Client: My target is a DNA-binding transcriptional regulator of the MarR family: MSSTNTYEVAASLRSTVTRLIRQLRKQNISSDFSNAELLTMGLLDQHGKLLPSELAEMERISAQAISQIVNRLAEAGCVDRVADETDRRKLVISLTETGTQHLIETRRIKEEWLVKAMDHLFSPEELVLIEAFLPLLQRLAEYNG

My starting design is a 63-residue minibinder: PPHFDIPDPFFRLAAGEYYDMLRRAKAEGASEQELEDIRNFFSQFLDDDEWERVARQVERAAQ

In silico complex, binder last:
Amino acid sequence: MSSTNTYEVAASLRSTVTRLIRQLRKQNISSDFSNAELLTMGLLDQHGKLLPSELAEMERISAQAISQIVNRLAEAGCVDRVADETDRRKLVISLTETGTQHLIETRRIKEEWLVKAMDHLFSPEELVLIEAFLPLLQRLAEYNG
Amino acid sequence: PPHFDIPDPFFRLAAGEYYDMLRRAKAEGASEQELEDIRNFFSQFLDDDEWERVARQVERAAQ
């Protein structure tokens, strides 16, 4: 495999994925939530309960900046602060049912846009190619090199 | 947040949140590193030249 060919594929993949993610995020322009708020809600959905320090580490910003995001989510009823069972001086953040429903709706909007676009753009044969591609993209997304 | 002259609604929404976070951080005495971390946080969503120009506009407004 030529290193030049692989570099060109990697550059095109990065650019195309970035552009697709931007398109998906634009489908939420009427959303009540910013990208930062949606990122925090998504981490809580994925991990359950997290300390503010854990969110700060994952999102690579200060605990003070995380507090701003969490405060807005709490004001919207999307997260709760609950005493940690192992150290009651610490508050863990968890997603409420309201927050979960907002995440579900956001994902639904993006997926509906994708379905419509794919139905318009692709032949049945191209859909098979997309399905075959997805596991490869999954392996890339999980690489820890 | 101030009204930014940003045609793309996606960047305009991001600019507003970035501005609010910078203003709050500065008011609370954030270090230059903490401010850079905030910039990097928002940069991860928007990796292109238009964001760079938007970010500078926001940063000037938040001084």

How does it sit on the target?

Consultant: All structures and outcomes here are computed, with none measured by experiment. On the binder's first helix, F10 rests against target R25 and K26, M21 against target A65 and I69, and R24 against target Q68. Binder E17 and E28 hydrogen-bond to target S34 and Q64 respectively, though E17 lies near the like-charged target E37.

On the second helix, F41 nestles among target A36, L39, E59, I61 and I69, while F45 covers target N35, A36 and L39. Binder D8 and D48 form salt bridges with target K26 and R22 respectively.

Client: Would F11V+E28S+D37L+D47I help or hurt the interaction?

Consultant: Hurt, the predictions say. Binder E28 had a hydrogen bond to target Q64 that serine may be too short to keep, while the other three made little or no contact. The mutant cannot be placed reliably, so the cause is uncertain.

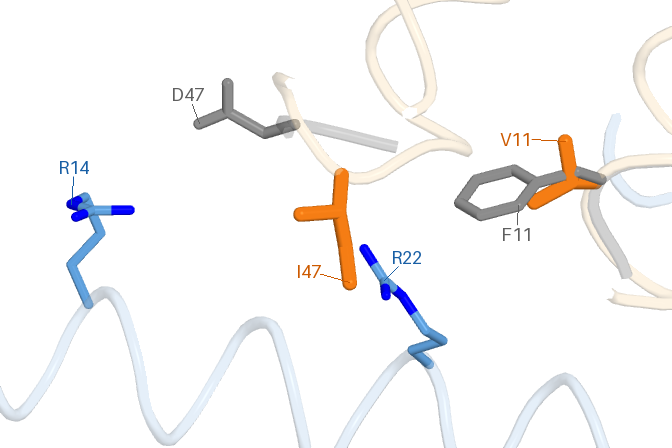
D47I and F11V overlaid on the earlier pose near target R14 and R22, with old side chains gray, new ones orange and target residues blue. Dashes in these pictures mark polar contacts in a single prediction; a bond that most other predictions lack is treated as absent in the text.

Client: With E17S+E28Y+E34L+F45Q, is binding tightened or loosened?

Consultant: Loosened, by the look of the model, which finds no dependable pose. Replacing the partners of target S34 and Q64 along with the ring over target L39 may remove too much support. The starting design remains the current lead.

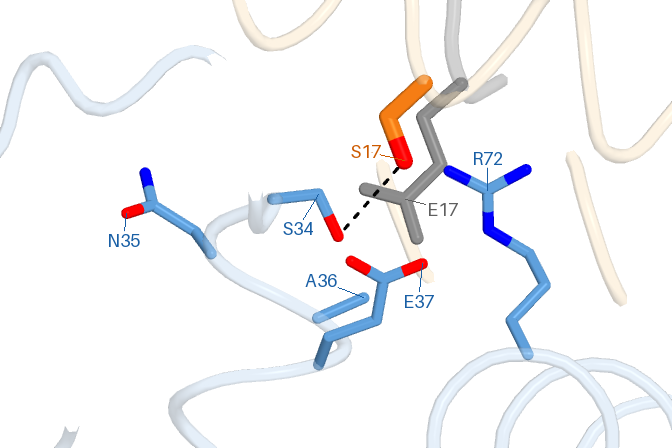
E17S beside target S34, N35 and E37.

Client: Tell me whether L13Q leaves binding better or worse than the current lead's.

Consultant: Far better, as predicted. Binder L13 had no lasting contact, whereas Q13 lies against target I29. Binder F10 also reaches I29, Q44 gains a backbone hydrogen bond to target R25, and E17 is no longer close to target E37. Glutamine may suit a partly exposed edge, packing with its stem while its amide stays hydrated. L13Q is carried forward.

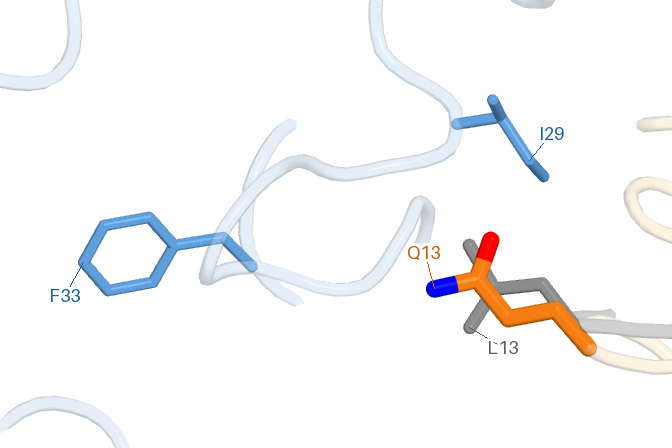
L13Q near target I29 and F33.

Client: In which direction does D8E push binding?

Consultant: Upward, in the model. In the current lead, D8 only grazes target K26, and E8 holds no steady contact. Binder E50 gains a salt bridge to K26, though E17 again nears target E37. Any benefit therefore seems indirect. D8E joins the lead.

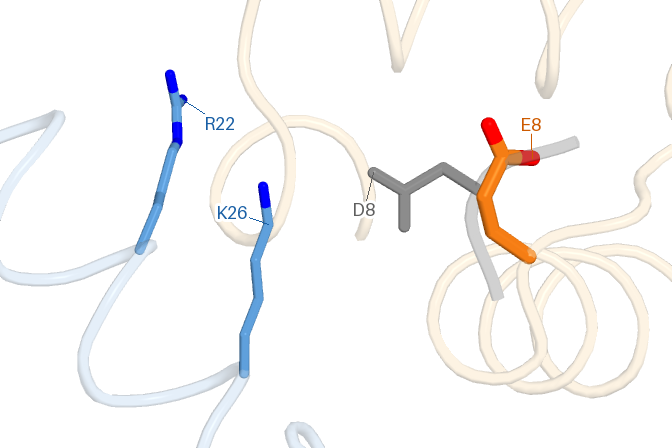
D8E near target R22 and K26.

Client: Pick the word for the D47F mutant's binding: stronger or weaker?

Consultant: Much weaker, by prediction. Binder D47 forms a salt bridge with target R22 in the current lead, and phenylalanine gives that up while hardly reaching the arginine. Binder F11 also leaves target K26, and E17 shifts from target S34 to N35. In this setting, the lost charge pair seems to go uncompensated.

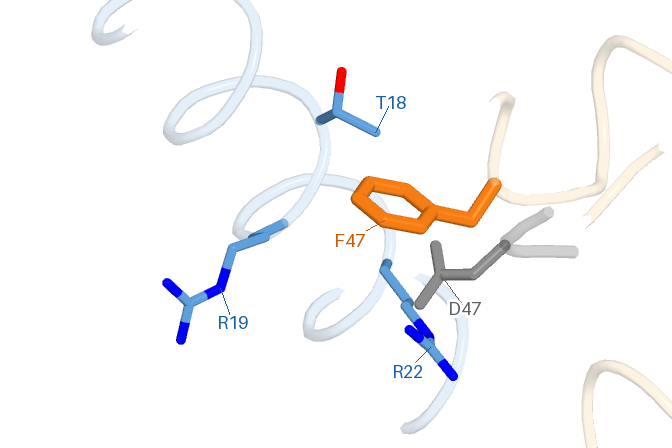
D47F beside target T18, R19 and R22.

Client: What is the net effect of altering the current lead with F10Y+F11V+A14V+D47F?

Consultant: A net gain in predicted binding. Binder Y10 keeps phenylalanine's contacts with target R25, K26, I29 and N35, adds target R22, and hydrogen-bonds to N35, as its new hydroxyl allows. V11 gives up packing against target K26 and merely brushes R22, while V14 just reaches target N35. Binder E17 again moves its hydrogen bonding to N35.

F47 now lies against target T18, R19 and R22, where arginine side chains offer a ring broad surfaces. Since D47F alone was harmful, its value appears to depend on its companions, and no single substitution earns the credit. All four are carried forward.

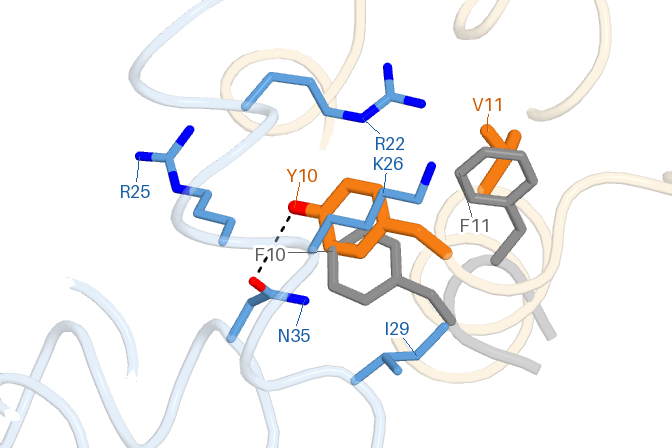
F10Y and F11V with target R22, R25, K26, I29 and N35.

Client: Would F41H help or hurt?

Consultant: Hurt, by a large computed margin. Histidine keeps target E59 and I61 and adds a hydrogen bond to the E59 backbone, but loses target A36 and L39. Binder Y10 also parts from target N35. This largely nonpolar patch seems to value coverage above an extra polar bond.

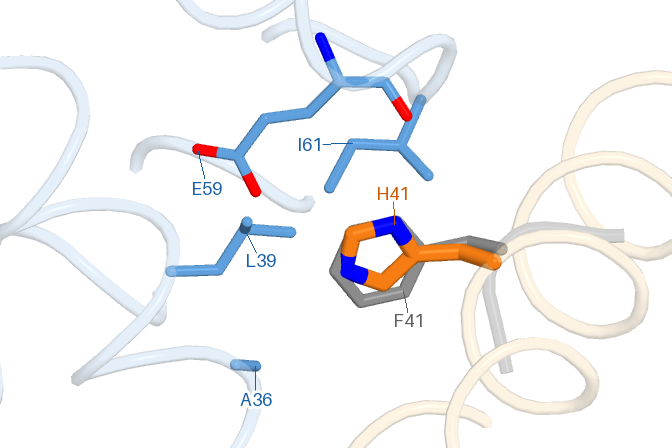
F41H among target A36, L39, E59 and I61.

Client: Does Q13E+F41H+Q44K+Q57L tighten or loosen binding?

Consultant: It is predicted to loosen it greatly, with no trustworthy pose. Binder Q13 and Q44 had only glancing contacts, and Q57 no steady one. F41H is a suspect because it was harmful alone, but the others may contribute.

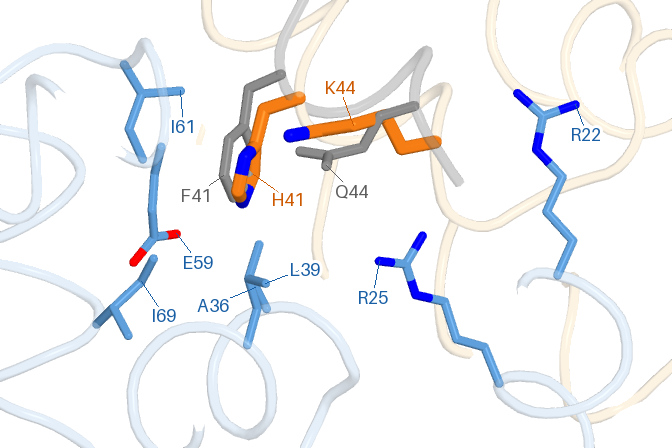
F41H and Q44K near target R25, L39 and I61.

Client: Is Q13Y+E28G+Q44F+F45Q better or worse than the current lead?

Consultant: Far worse in the model, and its placement is unresolved. It removes the ring lying against target R25 and N35 and the hydrogen bond to target Q64. Glycine may also destabilize the binder's first helix.

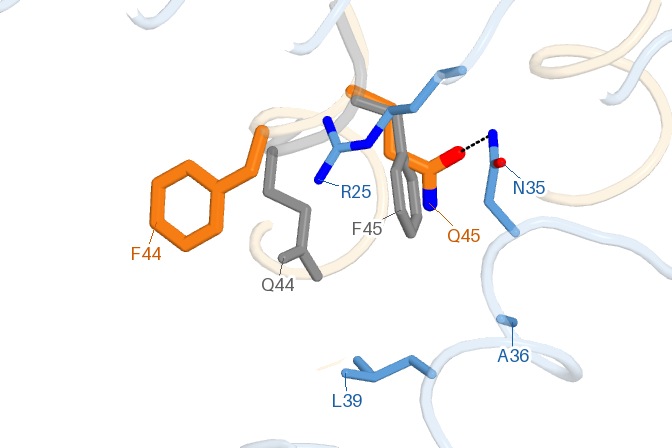
F45Q and Q44F near target R25, N35, A36 and L39.

Client: Which way does R24L+E28F+I38L+F41A push binding?

Consultant: Sharply downward, as computed. Alanine cannot fill the space binder F41 occupied, and the partners of target Q68 and Q64 change too. Without a reliable pose, those explanations remain inferences.

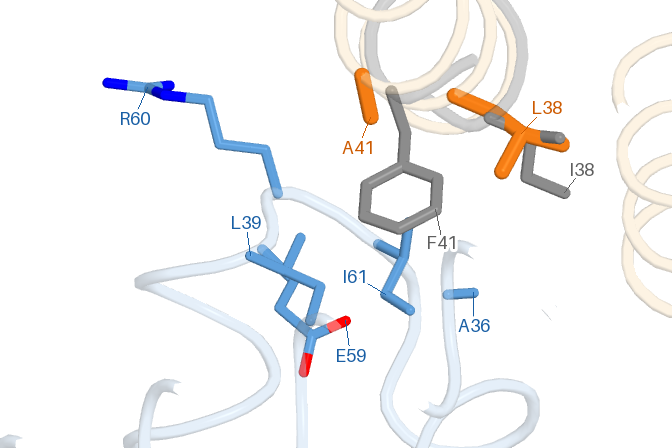
F41A and I38L near target L39, E59 and I61.

Client: Stronger or weaker for Y10R+R24Y+D37W+E50W?

Consultant: Far weaker is the prediction, with no settled binding mode. Y10R would put positive charge among target R22, R25 and K26, while E50W removes a salt bridge to R22. Both plausibly suit this basic patch poorly.

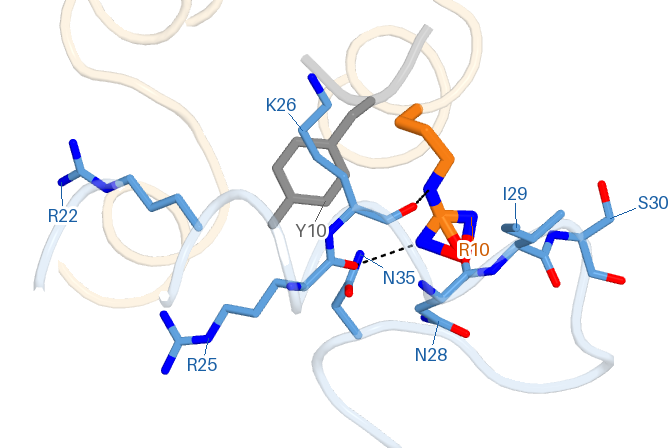
Y10R among target R22, R25, K26 and N35.

Client: What is the net effect of E17A+E28Y+D37K+E50I?

Consultant: A large net loss in modelled binding. The three binder glutamates had bonded with target N35, Q64 and R22, and D37K puts a positive charge where aspartate skimmed target R60. The new contacts cannot be read with confidence, so the blame cannot be divided.

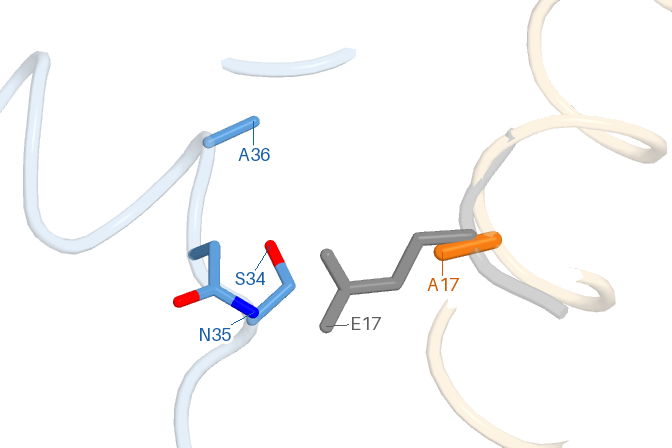
E17A overlaid on the earlier pose beside target S34, N35 and A36.

Client: Would W51L help or hurt the interaction?

Consultant: Hurt badly, the model suggests. Neither residue holds a steady target contact, yet binder Y10 loses target N35 and M21 loses target I69, despite a new salt bridge from E8 to target K26. Perhaps tryptophan supports the fold that positions the interface.

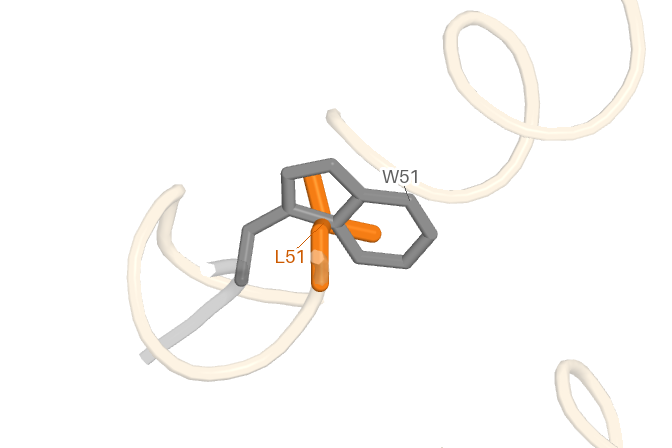
W51L, with no target residue close enough to draw.

Client: With Q44W, is binding tightened or loosened?

Consultant: Loosened considerably, by prediction. Binder Q44 lightly touched target R25 and L39. Tryptophan only skims R25, and binder Y10 loses its hold on target N35. The bulk may shift the binder, though the local contacts explain little.

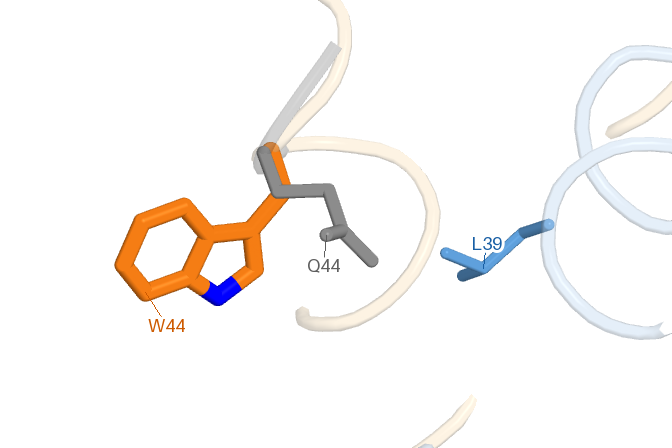
Q44W near target L39.

Client: Tell me whether I6N+Q13R+E17K+F41S binds better or worse than the current lead.

Consultant: Far worse, as modelled, with no convincing pose. Serine would leave the patch around target L39 and I61 largely uncovered, and lysine is unlikely to reproduce glutamate's hydrogen bonds to target N35. Neither effect is isolated here.

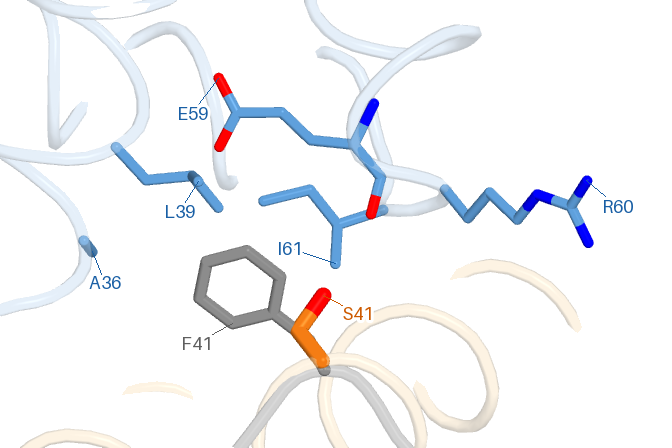
F41S overlaid on the earlier pose near target A36, L39, E59 and I61.

Client: In which direction does I38K push binding?

Consultant: Steeply downward, in the predictions. Binder I38 scarcely met target I61, whereas lysine rests against it and hydrogen-bonds to target S62. However, binder Y10 loses its hydrogen bond to target N35, E17 its packing there, and R24 its contact with target Q68. The local gain may come at the cost of the overall seating.

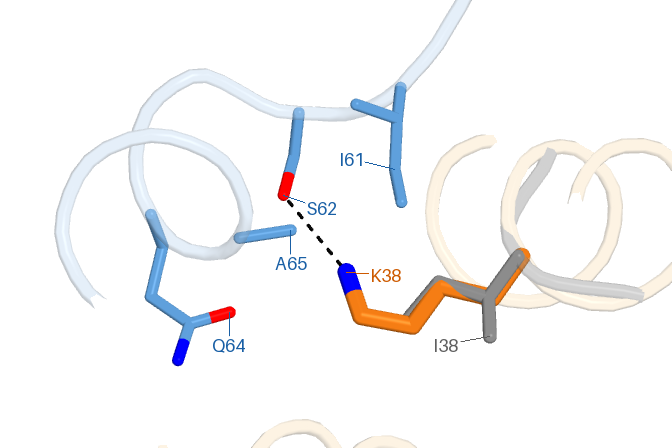
I38K beside target I61, S62, Q64 and A65.

Client: Which design comes out best?

Consultant: The one carrying D8E+F10Y+F11V+L13Q+A14V+D47F, with a confidently modelled interface and far better predicted binding than the start: PPHFDIPEPYVRQVAGEYYDMLRRAKAEGASEQELEDIRNFFSQFLFDDEWERVARQVERAAQ

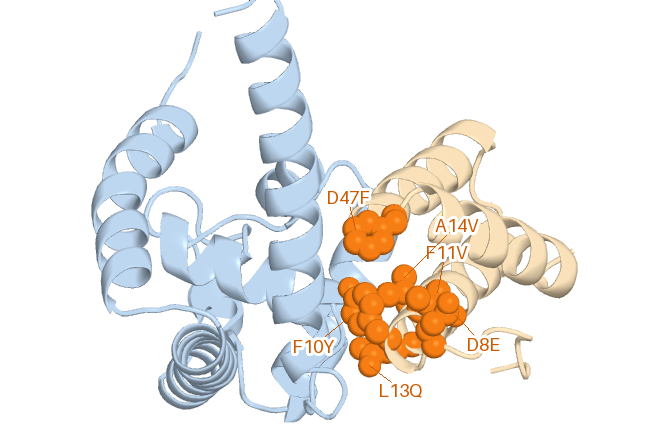
The whole final complex, with the target pale blue, the binder pale orange and side chains that differ from the start as orange spheres.

Client: What does this target want from a binder?

Consultant: The predictions favor aromatic rings on two patches. Binder Y10, F45 and F47 cover the target's basic stretch around R22 and R25 and nearby N35, with F47 favored only alongside the substitutions at binder positions 10, 11 and 14. Binder F41 supplies a nonpolar ring for target A36, L39 and I61.

Around these, the favored design has glutamates at 17, 28, 34 and 50, meeting target N35, Q64, S62 and R22 respectively. The long side chains of binder M21 and R24 rest on target A65, I69 and Q68. Glutamine is preferred to leucine at binder position 13, and glutamate to aspartate at 8.

In the binder, the predictions argue against histidine at 41, tryptophan at 44, lysine at 38 and leucine in place of W51. Each of those mutants loses the hydrogen bond from binder Y10 to target N35, so it looks worth preserving whenever a new contact is added.